The target is a NIPSNAP protein from Microbacteriaceae, possibly a single domain of it.

Target sequence: MTERTFQLRHYTTVPEHFDGFVAWWARTLPPLRARHGFAVESAYGIRDRHQFIWVVSHPGDRAAFEAAERRYADAADRAAAFAGIPNWMETMDITFVDAVTTTAQEIDRQEPGEAPQ

Starting nanobody (VHH), numbered sequentially along the chain: EVQLVESGGGLVQPGGSLRLSCAASGRTDDIFYSAWFRQAPGQEREFVAGILELYGFILYADSVRGRFTNSRDNSKNTLYLQMNSLRAEDTAVYYCAATEDYYYTRTNKAEAYDYWGQGTLVTVSS

Modelled complex:
Amino acid sequence: MTERTFQLRHYTTVPEHFDGFVAWWARTLPPLRARHGFAVESAYGIRDRHQFIWVVSHPGDRAAFEAAERRYADAADRAAAFAGIPNWMETMDITFVDAVTTTAQEIDRQEPGEAPQ
Amino acid sequence: EVQLVESGGGLVQPGGSLRLSCAASGRTDDIFYSAWFRQAPGQEREFVAGILELYGFILYADSVRGRFTNSRDNSKNTLYLQMNSLRAEDTAVYYCAATEDYYYTRTNKAEAYDYWGQGTLVTVSS
Repeated sequence: MTERTFQLRHYTTVPEHFDGFVAWWARTLPPLRARHGFAVESAYGIRDRHQFIWVVSHPGDRAAFEAAERRYADAADRAAAFAGIPNWMETMDITFVDAVTTTAQEIDRQEPGEAPQ
Repeated sequence: EVQLVESGGGLVQPGGSLRLSCAASGRTDDIFYSAWFRQAPGQEREFVAGILELYGFILYADSVRGRFTNSRDNSKNTLYLQMNSLRAEDTAVYYCAATEDYYYTRTNKAEAYDYWGQGTLVTVSS
């Protein structure tokens, strides 16, 4: 069983902080999350709107994700990474999401073979 | 299982200051978001300021940024809203709100919040 739980995060920054936030996030969050068993699935900036959208995942169900998130929130390395950062955000919307398998992803999962029929 | 009680409302002149308090009971690891909303007569409840409790991140509506300060006193389990440079358009009933469930994405919408206080009236008038 390879269940994973996915959480989408949709932030709007204070306009003057967008570039600083994205730079800090890109160098800081993925390795920090990885040390705590999370994967960063994707991340996108919408520069003209000062919005940032990213997806994080963790093995297991929602309860496993929430337990890992609580441990992460209390972790010393997270506290150190977040020390002294500006108050970047106007909004922070967080939602659990379900992965949707596309036709391209189905093709990638199939072994490349000579059996087209 | 969470009770919220606001206090500190009153009458104040334009340009003045007021501090609102929101005392929470039963509030522990269960509350994920806390927020201040306000409602003027005939209007929908409007987001003012919030806190993502898990991380301590503080959020402000554009209309109050730089004038209002949202803060917590963990020893008293109390949220404060320091309101400075008050304007007539800040006149409203102010509500404290909280939710255990961060799985709703609209933290600036009243529908996201499960627990509400009774409200405290702030009137800005000469």

All structures and effects on binding described here come from computational prediction, not from laboratory measurement.

## Variant 1

In the binder's CDR3, Tyr102 and Tyr104 both change to Ser. Tyr102 rests against target Ile94 and Phe96, while Tyr104 only grazes Ile94 and Thr95. Predicted affinity stands above that of the starting design, and this variant becomes the baseline.

Ser102 hydrogen bonds to the target's helical residues Arg62 and Glu66, and the Ser104 backbone pairs with that of Ile94. Smaller side chains may let the loop settle against the target strand, although the two effects cannot be separated.

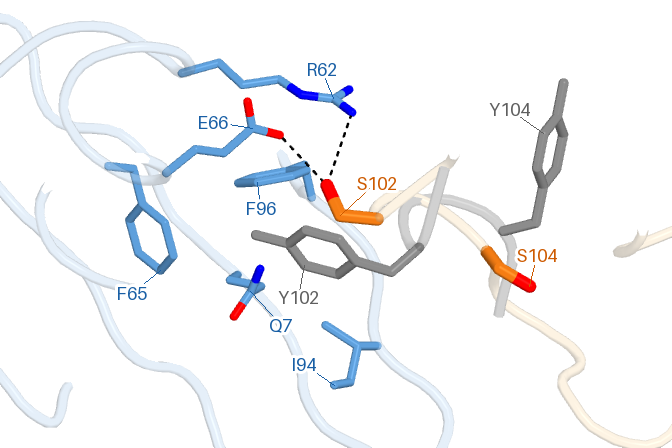
Tyr102 to Ser and Tyr104 to Ser, with old side chains gray, new ones orange, and target residues including Arg62, Glu66, Ile94 and Phe96 blue. In every panel, a dashed line is a polar contact in that particular model; the description keeps to bonds found in a majority of the models.

## Variant 2

Phe32 to Tyr in CDR1 accompanies Thr107 to Ser in CDR3. Phe32 has no stable target contact, whereas Thr107 hydrogen bonds to target Asp93 and the Met92 backbone. The variant is predicted to perform on par with the baseline and is set aside.

Tyr32 only brushes target Gln7 and Ile94. Ser107 keeps the Asp93 bonds, and binder Tyr33 takes over the bond to Met92, so the changes plausibly even out.

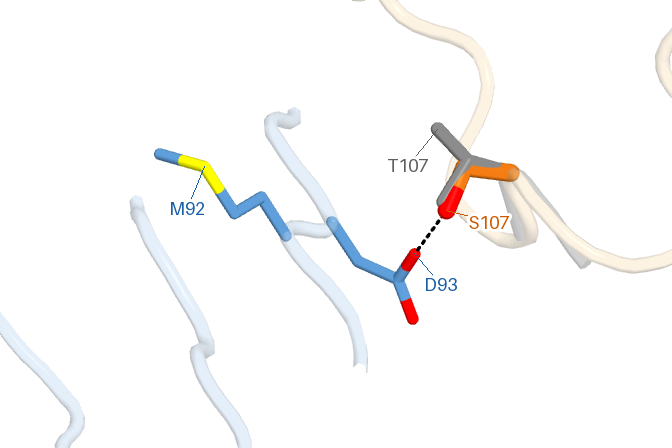
Thr107 to Ser beside target Met92 and Asp93.

## Variant 3

Thr107 to Ser is now paired with Thr105 to Val. In CDR3, Thr105 lies against target Thr95, and Thr107 bonds to Met92 and Asp93. Computed affinity improves, and both substitutions enter the baseline.

Val105 pairs its backbone with target Ile94, while Ser107 retains the threonine's hydrogen bonds. Binder Tyr33 also bonds to the Met92 backbone, and binder Leu59 reaches Glu90. A better fit along the target strand is the likely cause.

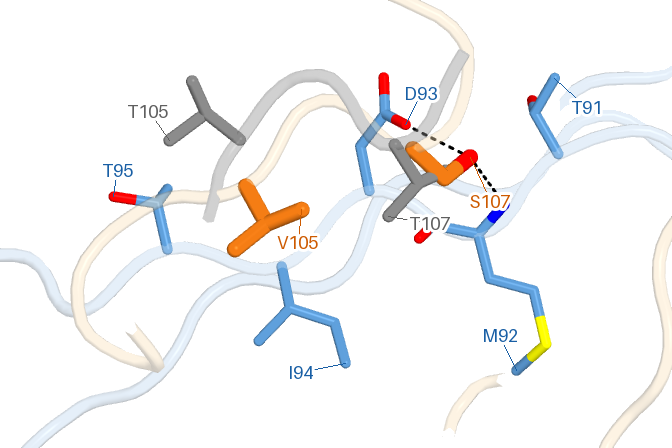
Thr105 to Val and Thr107 to Ser along target Thr91 through Thr95.

## Variant 4

The substitutions are Ile58 to Ser in CDR2 and Tyr103 to Asn in CDR3. The Ile58 backbone bonds to target Asn87; Tyr103 leans on Arg62 and Phe96 and bonds through its backbone to Thr95 and Phe96. With these changes, the modelled binder grips the target less well, and the baseline stays.

Ser58 loses the Asn87 bond. Asn103 bonds to Thr95 and Phe96 through its side chain but gives up the backbone pairing and the Arg62 contact. Either site could account for the decline.

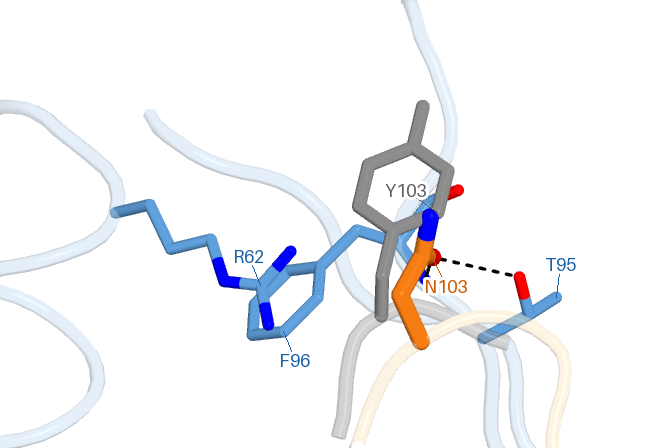
Tyr103 to Asn with target Arg62, Thr95 and Phe96.

## Variant 5

Tyr103 to Gln and Ser107 to Gly remove two CDR3 side chains: the ring against target Arg62 and Phe96, and the hydroxyl bonded to Met92 and Asp93. Engagement with the target is expected to be impaired, so neither is kept.

Gln103 bonds to Arg62 and preserves backbone pairing with Phe96, but no longer packs against the latter. Gly107 retains only a backbone bond to Asp93. The new polar contact apparently fails to repay these losses.

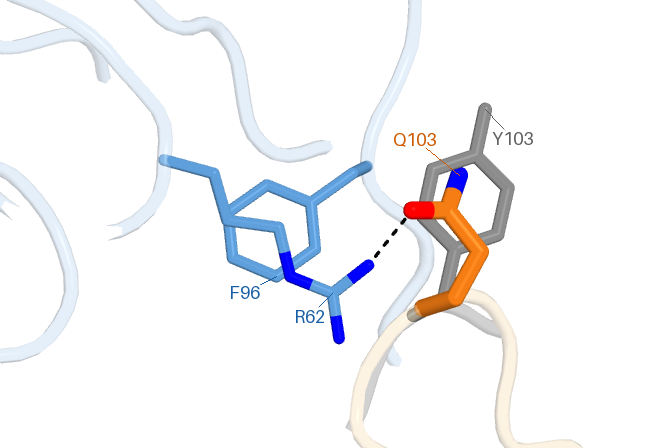
Tyr103 to Gln with target Arg62 and Phe96.

## Variant 6

Tyr33 to Phe in CDR1 is combined with Leu54 to Ile in CDR2. Tyr33 bonds to the target's Met92 backbone, and Leu54 sits against helical Arg70 and Ala73. Here the pair raises predicted binding and is carried forward.

Ile54 extends its contact to target Glu69, while Phe33 lightly touches Met92 and Ile94. Binder Ser107 gains backbone pairing with Met92 but loses its side-chain bond to Asp93, and binder Tyr55 loses its bond to Arg9. Improved packing and strand pairing may outweigh the lost hydrogen bonds.

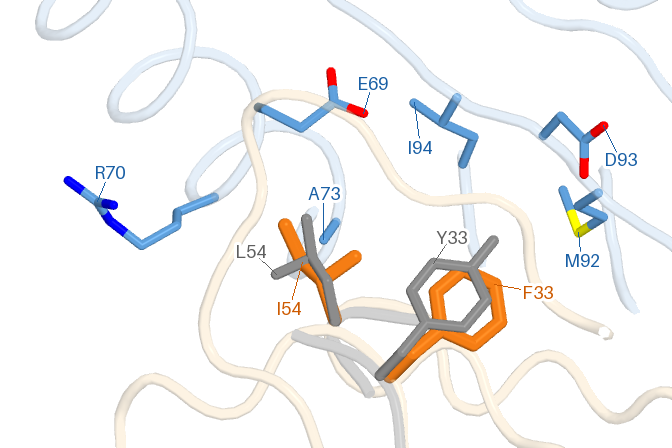
Leu54 to Ile and Tyr33 to Phe with target Glu69, Arg70, Ala73, Met92 and Ile94.

## Variant 7

Val105 to Trp and Arg106 to Leu alter adjacent CDR3 positions. Val105 pairs with the backbone of target Ile94, and Arg106 forms a salt bridge with Asp93. Predicted affinity falls far below that of the baseline, which is retained.

The variant cannot be placed reliably on the target, so its contacts are unknown. Leucine cannot form the salt bridge, and a bulky tryptophan might obstruct strand pairing.

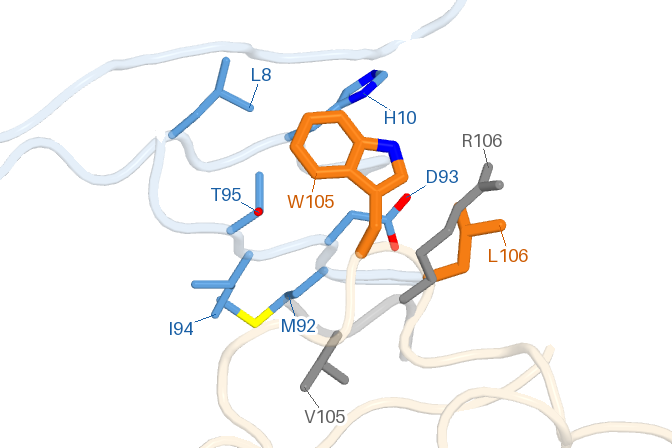
Val105 to Trp and Arg106 to Leu, overlaid on the earlier design's pose, with target Leu8, His10 and Met92 through Thr95.

## Variant 8

This variant carries Tyr55 to Phe in CDR2 and Ser102 to Thr in CDR3. Tyr55 hydrogen bonds to target Glu69 and nestles against Tyr72, Ala73 and Arg78; Ser102 bonds to Arg62 and Glu66. It performs worse than the baseline in the prediction and is dropped.

Phe55 lies instead against target Arg9, Met92 and Ile94, and Thr102 only skims Glu66 and Phe96. Both positions lose their hydrogen bonds to the helical surface, which probably help to orient the binder.

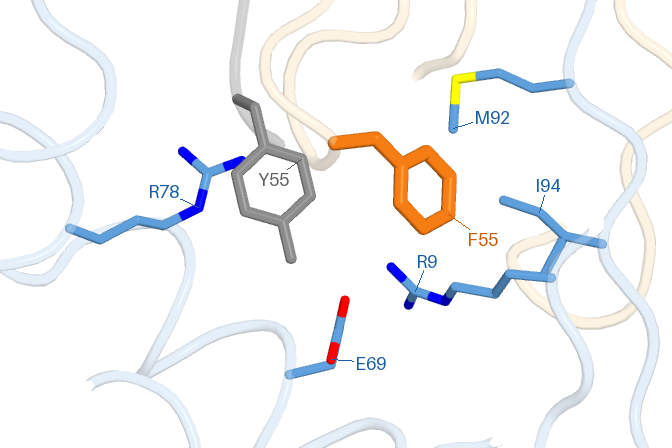
Tyr55 to Phe, with the old binder overlaid on the new pose, among target Arg9, Glu69, Arg78, Met92 and Ile94.

## Variant 9

Phe33 to Arg replaces a light CDR1 contact with target Met92 and Ile94, and Arg106 to Asp replaces the CDR3 salt-bridge partner of Asp93. Computed affinity declines sharply, leaving the baseline unchanged.

Arg33 bonds to the Met92 backbone. Asp106 makes a backbone bond to Asp93 but brings two negative charges together. Repulsion is a plausible cause, although a cost from Arg33 cannot be excluded.

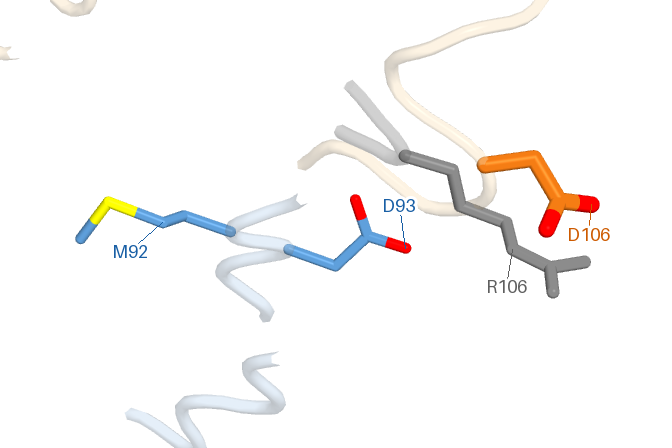
Arg106 to Asp beside target Met92 and Asp93.

## Variant 10

Leu52 to Pro in CDR2 comes with Ser102 to Asn in CDR3. Leu52 covers target Met92 and Ile94, and Ser102 bridges Arg62 and Glu66. The binder is predicted to hold the target more weakly, and neither change is adopted.

Pro52 loses Ile94, and Asn102 keeps a hydrogen bond only to Arg62. Binder Tyr55 also leaves target Glu69, suggesting that CDR2 shifts unfavorably despite new contacts with target Phe21 and Trp24.

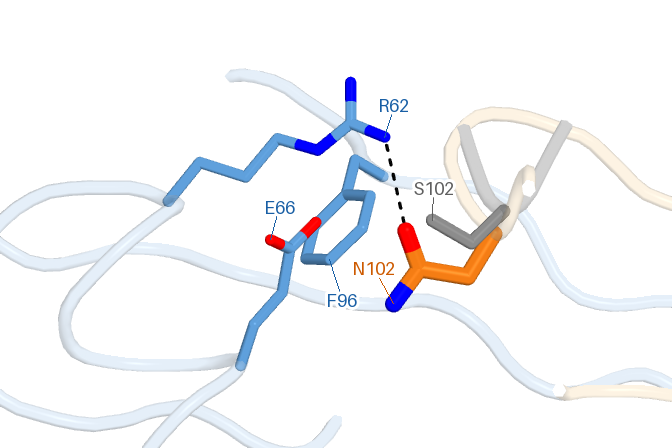
Ser102 to Asn with target Arg62, Glu66 and Phe96.

## Variant 11

Phe32 to Tyr returns, this time with Glu100 to Thr in CDR3. Phe32 now rests on target Ile94, while Glu100 has no persistent contact. Engagement is predicted to be enhanced, and both substitutions join the baseline.

Tyr32 grazes target Gln7 and Ile94, Thr100 makes no stable contact, and binder Phe57 exchanges Met89 for Phe82. These contacts do not explain the gain.

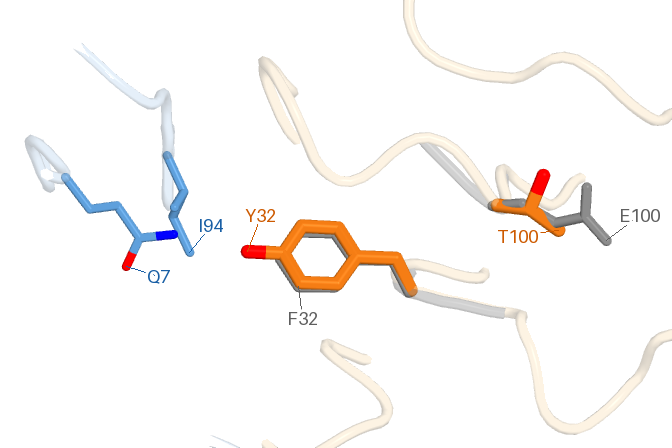
Phe32 to Tyr and Glu100 to Thr with target Gln7 and Ile94.

## Variant 12

Phe57 to Leu and Leu59 to Pro both fall in CDR2. Phe57 contacts target Phe82 and Met92, and Leu59 lies along Met89 through Met92. Here the substitutions keep modelled binding steady and are not carried forward.

Both new residues keep the same partners, suggesting tolerance for other nonpolar shapes. Binder Tyr60 gains backbone pairing with Met89, perhaps offsetting the lost bond between binder Ile58 and target Asn87.

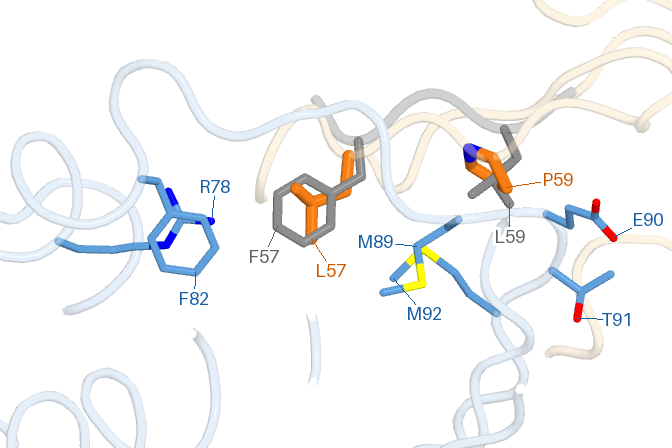
Phe57 to Leu and Leu59 to Pro with target Phe82 and Met89 through Met92.

## Variant 13

Phe33 to Ser and Val105 to Ala shorten side chains in CDR1 and CDR3. Phe33 brushes target Met92 and Ile94, and Val105 pairs with the Ile94 backbone. Predicted affinity stands far below that of the baseline, so the variant is discarded.

Ala105 keeps the pairing, but Ser33 has no lasting contact, and binder framework residue Arg65 loses target Val14 and Glu90. The local changes seem small for such a drop; the larger side chains may support the loops' shape.

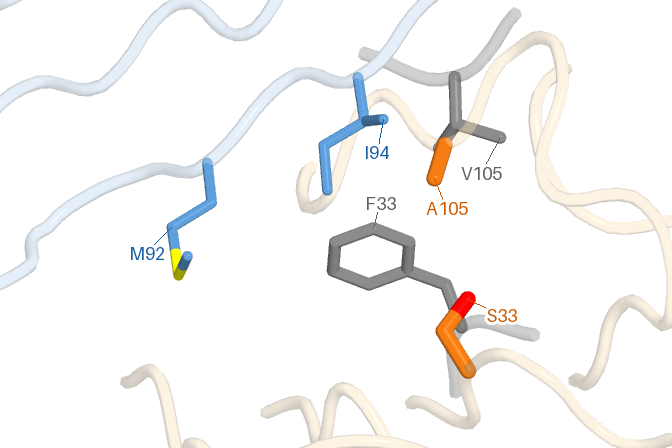
Phe33 to Ser and Val105 to Ala near target Met92 and Ile94.

## Variant 14

Leu52 to Tyr in CDR2 is paired with Ala112 to Ser in CDR3. Leu52 now contacts only target Met92, and Ala112 has no regular target partner. The variant is predicted to outperform the baseline and replaces it.

Tyr52 spans Met92 and Ile94 and hydrogen bonds to target Arg9. Binder Phe33 settles onto Ile94, although binder Arg65 loses its salt bridge to Glu90. Ser112 remains off the interface, making Tyr52 the likelier contributor, though it is not tested alone.

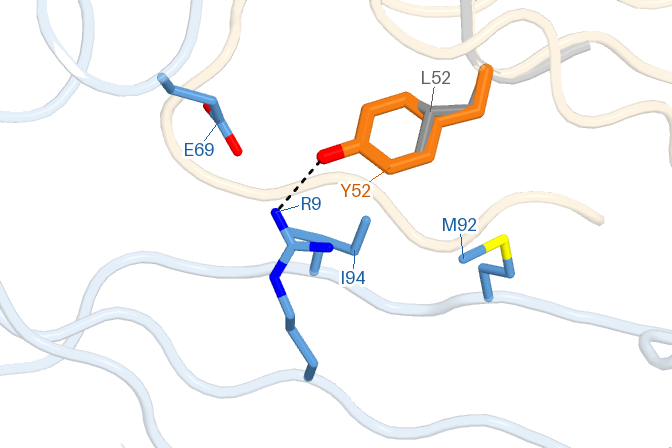
Leu52 to Tyr with target Arg9, Glu69, Met92 and Ile94.

## Variant 15

Phe57 to Asn and Tyr103 to Asp exchange rings for short polar groups. In CDR2, Phe57 meets target Phe82 and Met92; in CDR3, Tyr103 meets Arg62, Thr95 and Phe96. Modelled affinity declines, and the baseline holds.

Asn57 loses Phe82. Asp103, like Asn103 earlier, makes side-chain bonds to Thr95 and Phe96 while losing Arg62 and the backbone pairing. Reduced packing at either site may be responsible.

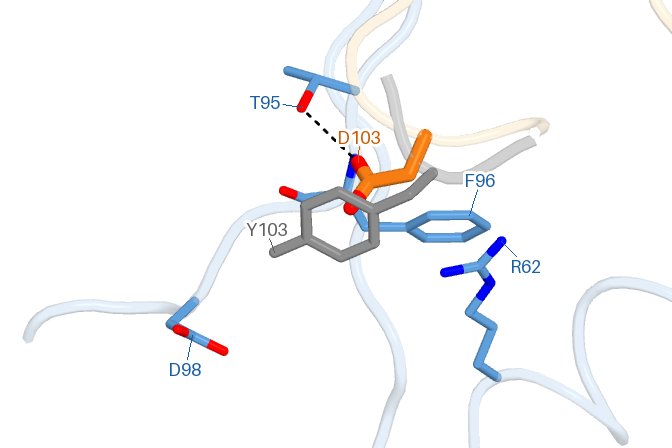
Tyr103 to Asp with target Arg62, Thr95, Phe96 and Asp98.

## Variant 16

Tyr52 to Phe removes the CDR2 hydroxyl bonded to target Arg9, and Arg106 to Val removes the CDR3 charge paired with Asp93. The binder's engagement is expected to weaken, and neither substitution is retained.

Phe52 still covers Met92 and Ile94, and Val106 still touches Asp93. Because packing survives, the missing hydrogen bond, salt bridge or both probably explain the result.

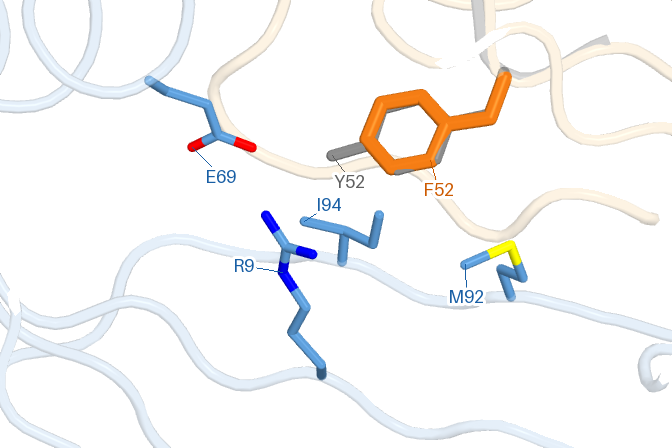
Tyr52 to Phe with target Arg9, Glu69, Met92 and Ile94.

## Variant 17

Asp101 to Thr and Ser104 to Val both lie in CDR3. Asp101 marginally contacts target Arg62, while Ser104 sits against Thr95 and hydrogen bonds to it. Here the pair greatly lowers predicted binding and is rejected.

Thr101 has no stable contact. Val104 pairs with the target's Ile94 backbone, but both it and binder Tyr103 lack the former bonds to Thr95. That loss may matter, as may removing a negative charge near Arg62.

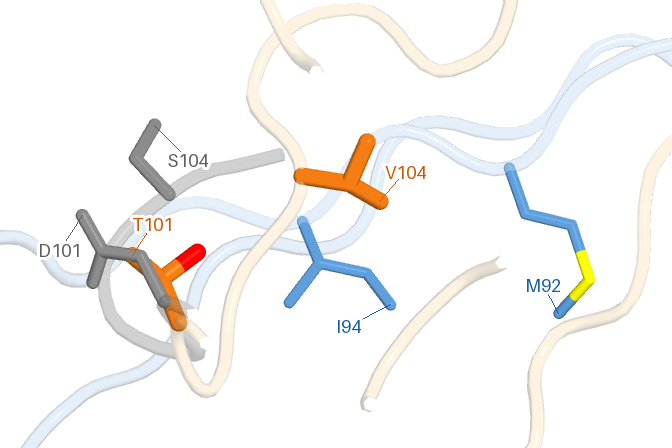
Asp101 to Thr and Ser104 to Val, with the old binder overlaid on the new pose, and target Met92 and Ile94.

## Final design and target preferences

Variant 14 is the best design overall, with a confidently modelled interface and predicted binding far better than at the start. It carries Phe32 to Tyr and Tyr33 to Phe in CDR1, and Leu52 to Tyr and Leu54 to Ile in CDR2. CDR3 has Glu100 to Thr, Thr105 to Val, and Ser in place of Tyr102, Tyr104, Thr107 and Ala112.

Final sequence: EVQLVESGGGLVQPGGSLRLSCAASGRTDDIYFSAWFRQAPGQEREFVAGIYEIYGFILYADSVRGRFTNSRDNSKNTLYLQMNSLRAEDTAVYYCAATTDSYSVRSNKAESYDYWGQGTLVTVSS

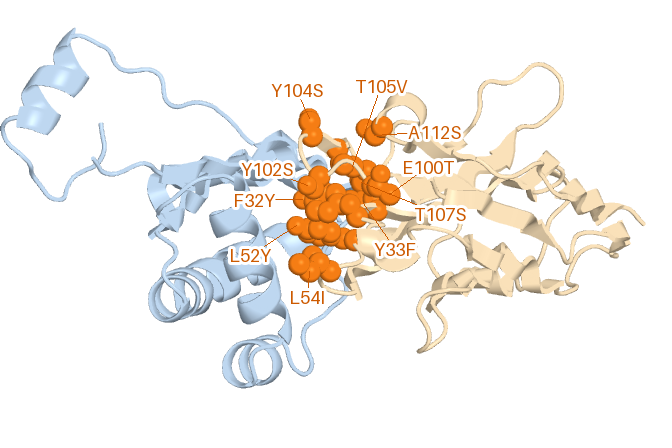
The final complex, with the target pale blue, the binder pale orange, and side chains that differ from the start as orange spheres.

Because substitutions come in pairs, preferences at single positions are inferences. The predictions favor a CDR3 that pairs its backbone with the target strand from Met92 to Phe96, through binder positions 103, 105 and 107. Serine suits 102, bonding to target Arg62 and Glu66, and also 104 and 107 along the strand. The preferred loop has tyrosine at 103 against Arg62 and Phe96, a mid-sized valine at 105, and a positive arginine at 106 facing Asp93.

In the other loops, the predictions favor phenylalanine at 33 against target Ile94, isoleucine at 54 against the helix, and tyrosines at 52 and 55, which combine ring packing with hydrogen bonds to target Arg9 and Glu69 respectively. Binder positions 57 and 59 accept more than one nonpolar shape.

The predictions disfavor variants that remove or reverse the charge at 106, replace Tyr103 with a smaller polar residue, strip the hydroxyl from 52 or 55, or enlarge the serines at 102 or 104. Variants with Arg or Ser at 33, Pro at 52, or Trp or Ala at 105 also fare poorly.